Q: The target is a bacterial phosphoribosyl-AMP cyclohydrolase, with this sequence: MTLDPQIAARLKRNADGLVTAVVQERGSKDVLMVAWMDDAALARTLETREATYYSRSRGQQWVKGETSGHTQYVHSVRLDCDGDTVLLTVDQVGGACHTGDHSCFDADVLLHPQD

The starting design is a 74-residue minibinder: GFKVKMFSAGDYDVGILYRDNSKLKTALLYQVIDPDDEYALTRKEFIEFLKENREAFEEELGEDYDELLEALEN

Computed backbone of the complex, before any changes:
Amino acid sequence: MTLDPQIAARLKRNADGLVTAVVQERGSKDVLMVAWMDDAALARTLETREATYYSRSRGQQWVKGETSGHTQYVHSVRLDCDGDTVLLTVDQVGGACHTGDHSCFDADVLLHPQD
Amino acid sequence: GFKVKMFSAGDYDVGILYRDNSKLKTALLYQVIDPDDEYALTRKEFIEFLKENREAFEEELGEDYDELLEALEN
Repeated sequence: MTLDPQIAARLKRNADGLVTAVVQERGSKDVLMVAWMDDAALARTLETREATYYSRSRGQQWVKGETSGHTQYVHSVRLDCDGDTVLLTVDQVGGACHTGDHSCFDADVLLHPQD
Repeated sequence: GFKVKMFSAGDYDVGILYRDNSKLKTALLYQVIDPDDEYALTRKEFIEFLKENREAFEEELGEDYDELLEALEN
């Protein structure tokens, strides 16, 4: 997928051609994760609303949750004023923490909320 | 705002999210991206992960590896 040239012109990429993504949960605004994106990952994210990142260690893009089922539906993407960071606001299926909680702040809950 | 430290070692991409002017041991997120998924670690778990994978992280970080561990432990 090809990134919109007007968006591409605004990006300040690192030496590997990547920008930073910060990912927050819609509603709570809890930060769920950080990751890299290349132009193709950002383009796919914008077009499909399926959060897509770039793995520097593997040298390829990956769609969040394709294997785990912990997918992220993207409600909005915002670029910071310097152009080096995008903010994704998402609905995530499943947890972000290694304990299966959707936030690492939930890993040690002393009193569970009532509905 | 926020600052992010991101680096790669072996098959992992690693991220630390923290506030400006805060210490790394009080970061908001310590994260490992294993090729197909991500997971957050506590600070203690992250230190253990760095130590279990010392060779790969030393190769990526050089002298910064020991500085990172010291900042996380102290």

How does it sit on the target?

A: All structures and binding effects described here come from computation, not experiment. The binder's strands lay Val4, Met6, Leu17, Leu29 and Ile33 across a largely hydrophobic patch around target Met33, Val34 and Ala35. Beside it, binder Asp13 hydrogen-bonds to the target's Ser55–Ser57 stretch, while other acidic side chains pair with target Arg56, Arg58 and Lys64.

Q: What does p.Glu45His do in the binder's first helix?

A: It is predicted to diminish binding sharply. Glu45 has no stable contact with the target, yet the candidate cannot be placed reliably. The contacts don't explain this.

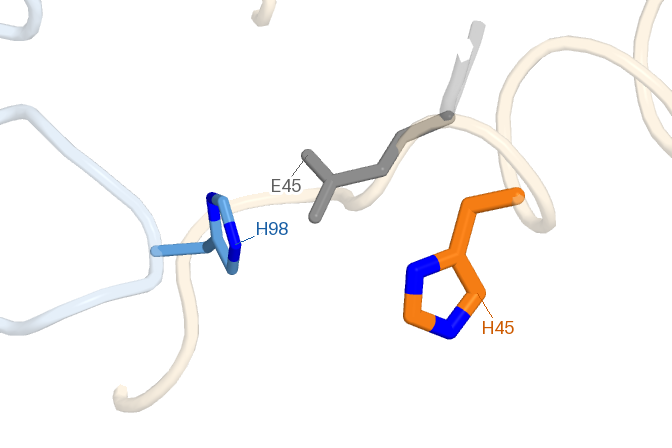
Mutation p.Glu45His is overlaid on the earlier pose near target His98, with the old side chain gray, the new one orange and the target blue. Each close-up shows one of several predicted models, with close polar atoms joined by dashes; the description keeps to bonds found in a majority of the models.

Q: And p.Leu29Thr, in the third strand?

A: That ranks far worse. Leu29 rests against target Met33, and with threonine no convincing complex forms. A shorter, more polar side chain probably covers the methionine poorly.

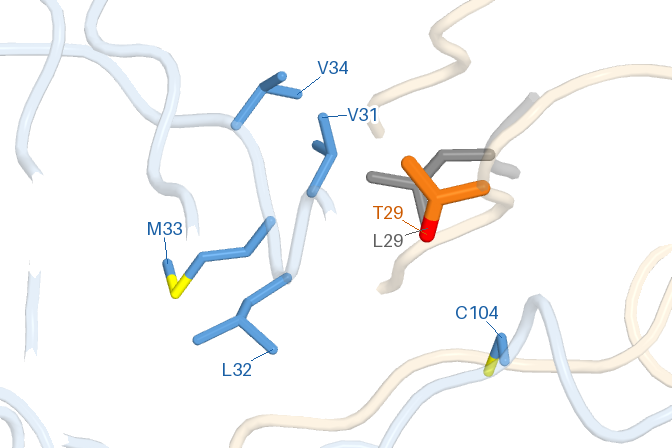
Mutation p.Leu29Thr is shown with target Val31 to Val34 and Cys104.

Q: How does p.Leu17Lys fare in the second strand?

A: By the model, this candidate is much less likely to bind. Leu17 lies against target Val31 and Val34, whereas lysine leaves the binding mode uncertain, plausibly because it brings a charge onto a nonpolar surface. The starting sequence remains the working design.

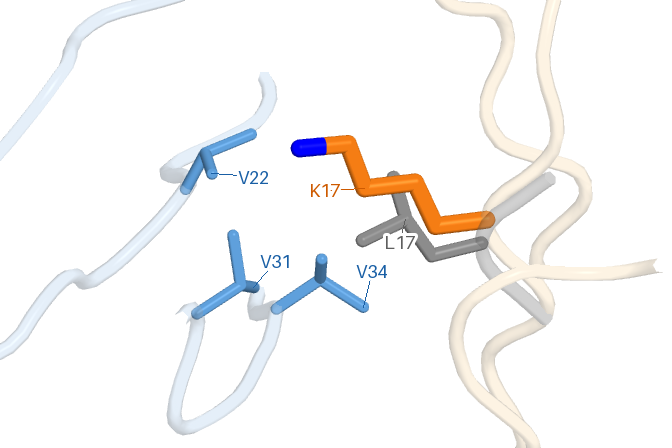
Target Val22, Val31 and Val34 appear beside p.Leu17Lys.

Q: What about p.Gln31Asn in the third strand together with p.Asp37Glu in the fourth?

A: The pair ranks better and enters the working design. Asn31 keeps glutamine's contact with target Met33 and its hydrogen bond to the Val34 backbone, but no longer packs against Val34. Glu37 gives up aspartate's salt bridge to target Lys64 and only grazes Trp62 and Ser68. Elsewhere, binder Ser8 gains a hydrogen bond to target Arg56, and binder Leu17 loses touch with target Val34. Neither mutation can be credited alone.

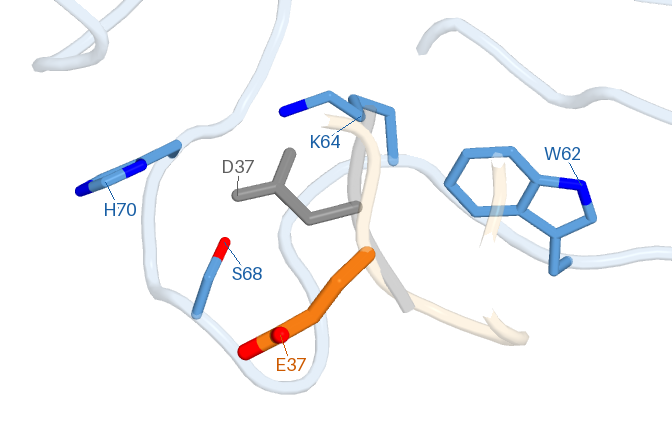
Mutation p.Asp37Glu is shown with target Trp62, Lys64, Ser68 and His70.

Q: What happens with p.Val4Gln, in the first strand?

A: It is predicted to diminish binding greatly. Val4 sits against target Thr20 and Val34, and the glutamine candidate has no dependable placement. A flexible, polar amide may be a poor substitute for that hydrophobic contact.

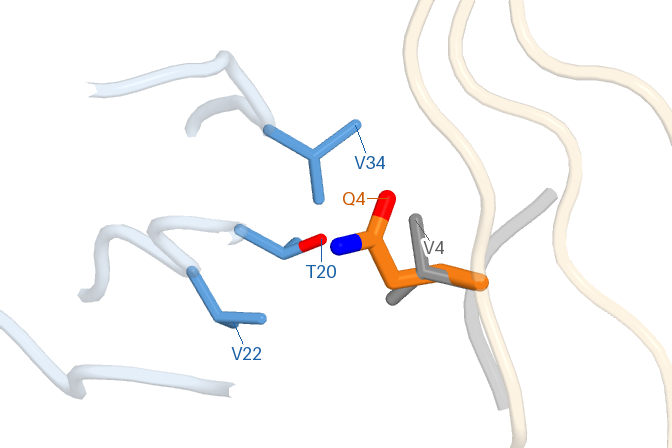
Mutation p.Val4Gln is overlaid on the earlier pose beside target Thr20, Val22 and Val34.

Q: And p.Glu38Met, in the fourth strand?

A: It ranks about the same and is not kept. In the working design, Glu38 leans on target Met33. Methionine does too and also reaches target Ala96 and Cys97, but the extra contact brings no evident advantage.

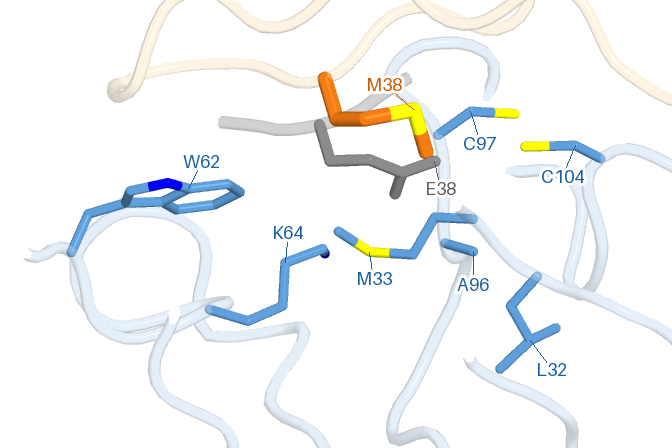
Mutation p.Glu38Met appears with target residues including Met33, Ala96 and Cys97.

Q: How does p.Val4Tyr compare?

A: Predicted binding is essentially unchanged, so valine stays. Tyrosine keeps the contact with target Thr20, loses Val34, and hydrogen-bonds to target Thr85 and the Asp84 backbone. Its ring may supply nonpolar surface that glutamine lacks, with the new bonds offsetting the lost packing.

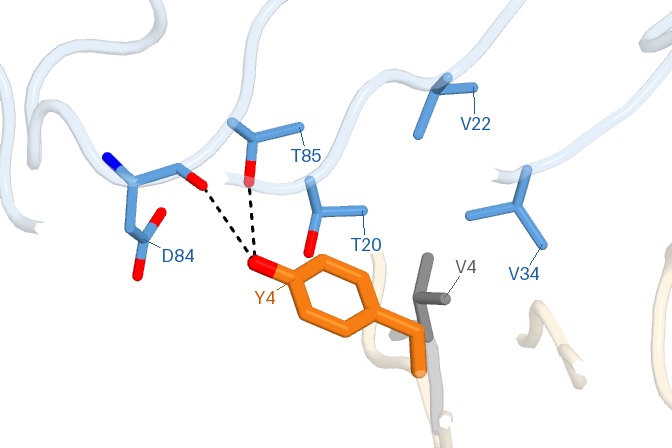
Mutation p.Val4Tyr is shown with target Thr20, Val22, Val34, Asp84 and Thr85.

Q: What does p.Tyr12His do in the second strand?

A: This candidate ranks far worse. Tyr12 only brushes target Ser57, so its contacts don't account for the loss of a credible complex with histidine.

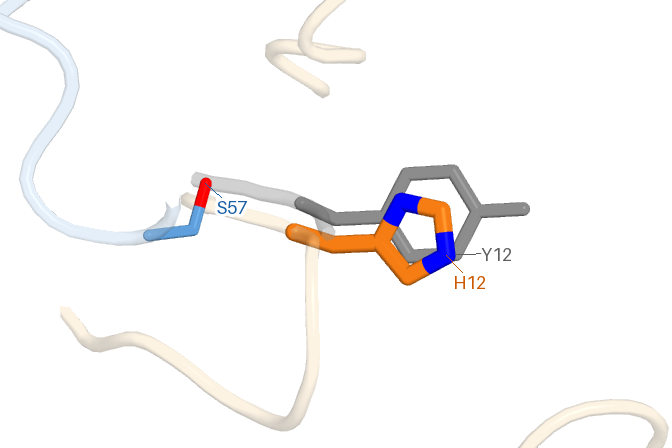
Target Ser57 is drawn beside p.Tyr12His.

Q: And p.Lys25Ile, in a loop?

A: Binding becomes much less likely, by the model, and the binder's position is unresolved. Lys25 makes no lasting target contact, so the interface again offers no explanation.

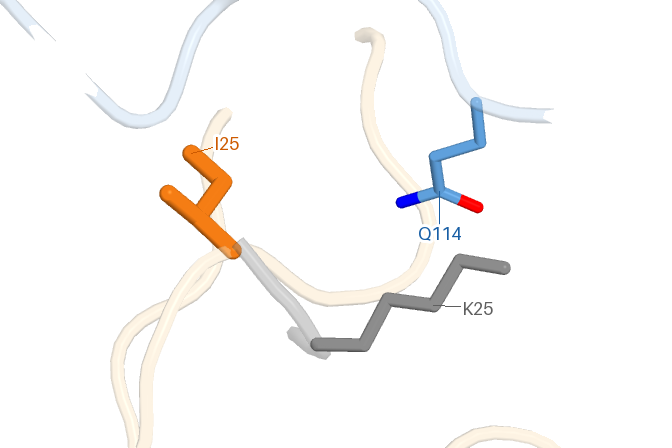
Mutation p.Lys25Ile is overlaid on the earlier pose near target Gln114.

Q: What about p.Ser8Ile, in the first strand?

A: It ranks far worse. Ser8 nestles against target Arg56 and Ser57 and hydrogen-bonds to Arg56. Isoleucine adds bulk and removes the hydroxyl, either of which could explain why no reliable arrangement emerges.

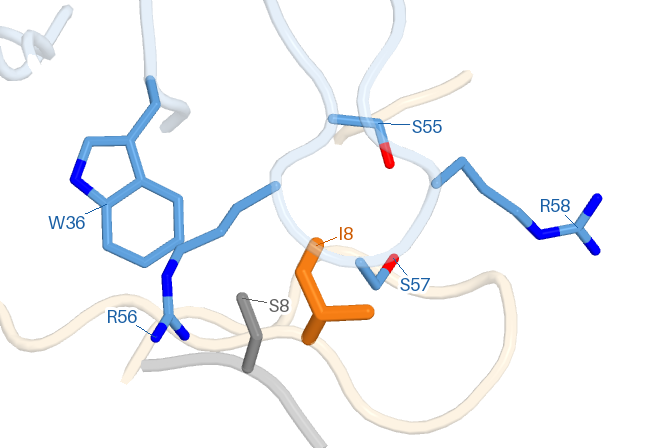
Mutation p.Ser8Ile is overlaid on the earlier pose with target Trp36 and Ser55 to Arg58.

Q: How does p.Leu28Val fare in the third strand?

A: It ranks roughly level, and leucine is retained. Leu28 touches target Phe105, while the shorter valine makes no consistent contact, suggesting that this interaction contributes little.

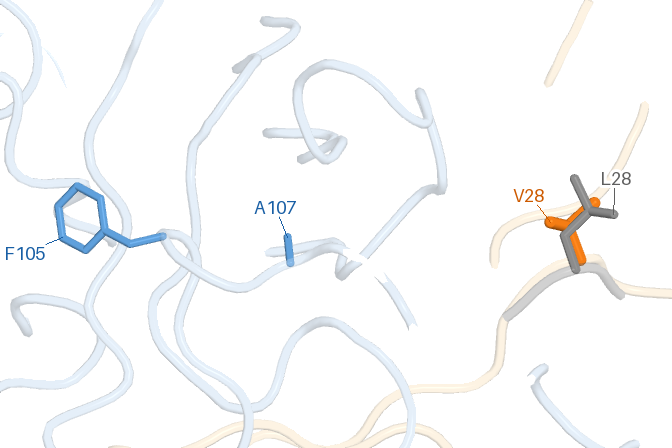
Target Phe105 and Ala107 appear with p.Leu28Val.

Q: What happens with p.Glu38Ala?

A: It is predicted to boost binding and joins the working design. Alanine keeps glutamate's contact with target Met33 using just a methyl group. Since methionine also removes the charge without a gain, small size may be what helps.

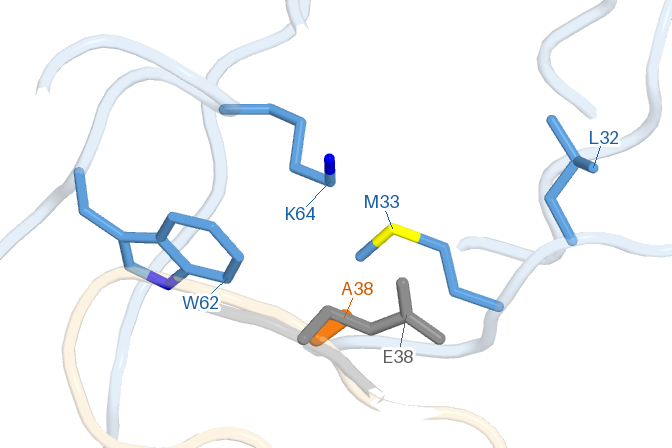
Mutation p.Glu38Ala is shown with target Leu32, Met33, Trp62 and Lys64.

Q: And p.Ser8Glu?

A: The model makes this candidate far less likely to bind. Serine's fit against target Arg56 and Ser57 gives way to an uncertain placement, although glutamate could in principle pair with arginine. Taken with isoleucine, this suggests there is little room here, whatever the polarity.

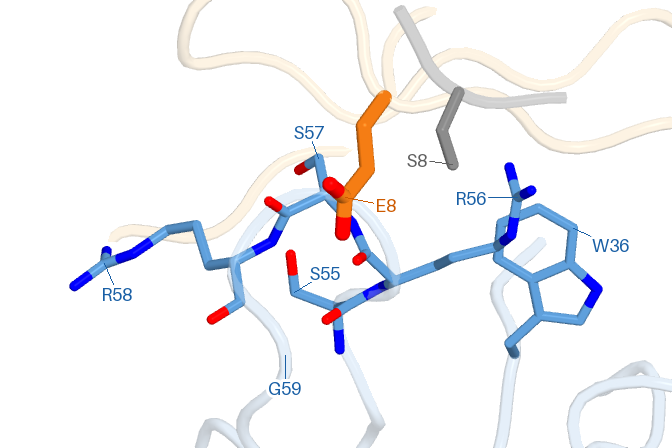
Mutation p.Ser8Glu is overlaid on the earlier pose with target Trp36 and Ser55 to Gly59.

Q: What does p.Leu17Arg do?

A: It is predicted to diminish binding severely. Leu17 still lies against target Val31, and arginine yields no trustworthy complex. As with lysine, a long, positively charged side chain seems ill suited to this hydrophobic spot.

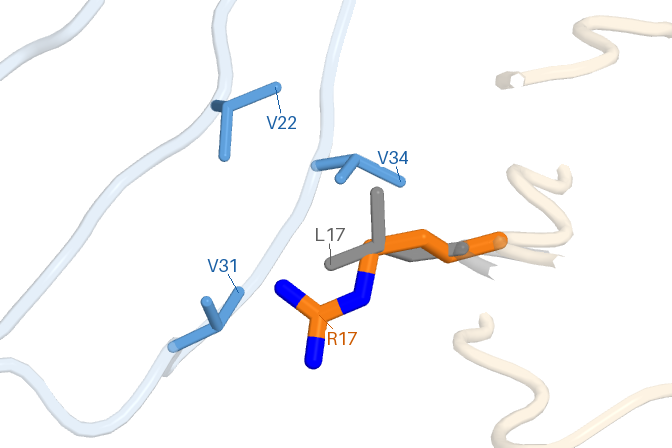
Mutation p.Leu17Arg is overlaid on the earlier pose beside target Val22, Val31 and Val34.

Q: What about p.Asp13Ser in the second strand, combined with p.Ala38Pro?

A: Together they rank far worse, with no clear binding mode. Asp13 sits against target Trp36, Ser55 and Arg56, hydrogen-bonding to Ser55, Ser57 and the backbone of Arg56 and Ser57. Serine is probably too short to reproduce that network. Proline replaces the alanine touching target Met33 and, lacking a backbone amide hydrogen, could disturb the fourth strand. Either mutation, or both, could be responsible.

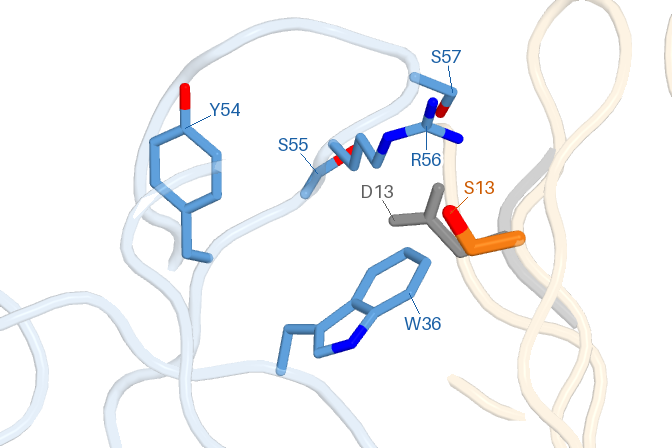
Mutation p.Asp13Ser is overlaid on the earlier pose with target Trp36 and Tyr54 to Ser57.

Q: How does p.Pro35Gly fare, in the loop between the third and fourth strands?

A: It ranks better and is carried forward. Proline rests on target Arg58, whereas glycine only skims Arg58 and Trp62. However, neighboring binder Asp36 now meets target Gly65 and hydrogen-bonds to the backbone of Glu66 and Ser68, while binder Asp13 loses its packing against target Arg56. Glycine's flexibility may let the binder's loop settle against the target's.

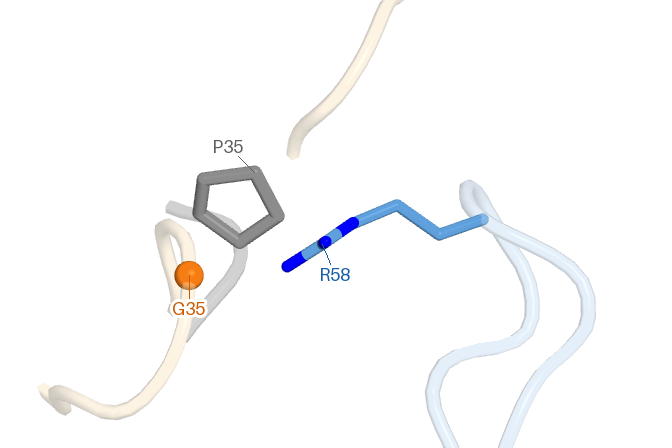
Target Arg58 is drawn beside p.Pro35Gly.

Q: And p.Asp20Lys, in another loop?

A: Predicted binding hardly shifts, so aspartate stays. Neither side chain holds a contact with the target, which may be why the charge reversal is tolerated.

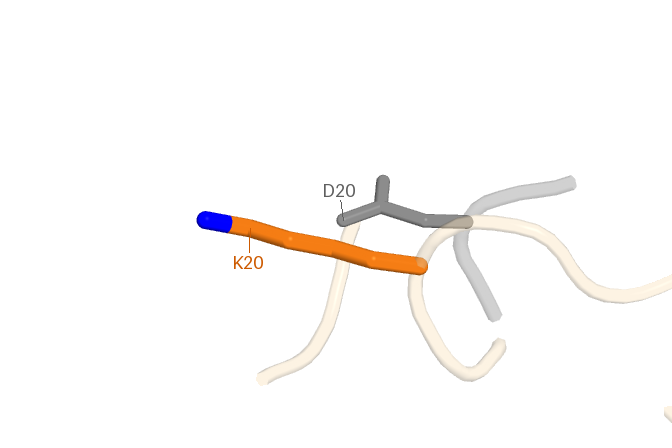
Mutation p.Asp20Lys is shown with no target residue near enough to draw.

Q: Which design is best overall?

A: The one carrying p.Gln31Asn, p.Pro35Gly, p.Asp37Glu and p.Glu38Ala, with this sequence: GFKVKMFSAGDYDVGILYRDNSKLKTALLYNVIDGDEAYALTRKEFIEFLKENREAFEEELGEDYDELLEALEN

It ranks far better than the start, and its interface is predicted with confidence. Here binder Glu37 forms a salt bridge with target Lys64 and hydrogen bonds with Ser68 and His70, while binder Asp36 engages the target backbone from Gly65 to Ser68.

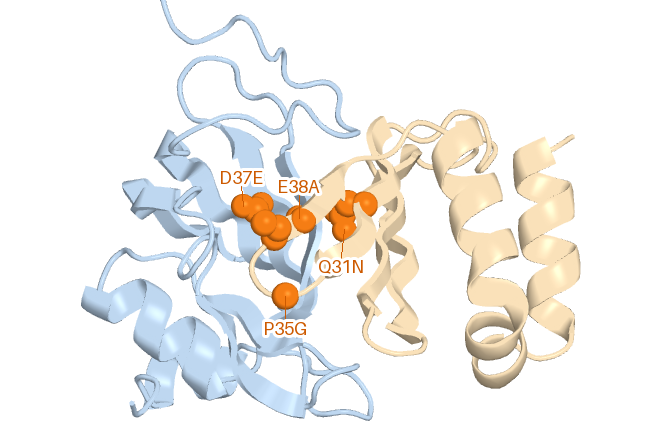
The final complex shows the target in pale blue and the binder in pale orange, with side chains that differ from the start as orange spheres.

Q: What does this target want from a binder?

A: The predictions favor a hydrophobic sheet face over the target's Val31–Trp36 stretch, supplied by binder Val4, Met6, Leu17, Leu29 and Ile33, with Asn31 bonding to the target backbone. Binder position 4 tolerates tyrosine, but glutamine there, threonine at 29 and positive charge at 17 are disfavored.

At the target's Ser55–Ser57 stretch, they favor a small serine at binder position 8 over bulkier residues. Binder Asp13 appears to anchor this region, though no candidate changes it alone. Toward the target's Lys64–His70 loop, the preferred arrangement is flexible binder Gly35 followed by acidic Asp36 and Glu37, then a compact Ala38 against target Met33.

Added contacts alone need not boost predicted binding, and residues with little or no contact are not always free to change: the predictions favor keeping binder Tyr12, Lys25 and Glu45 over the replacements tried.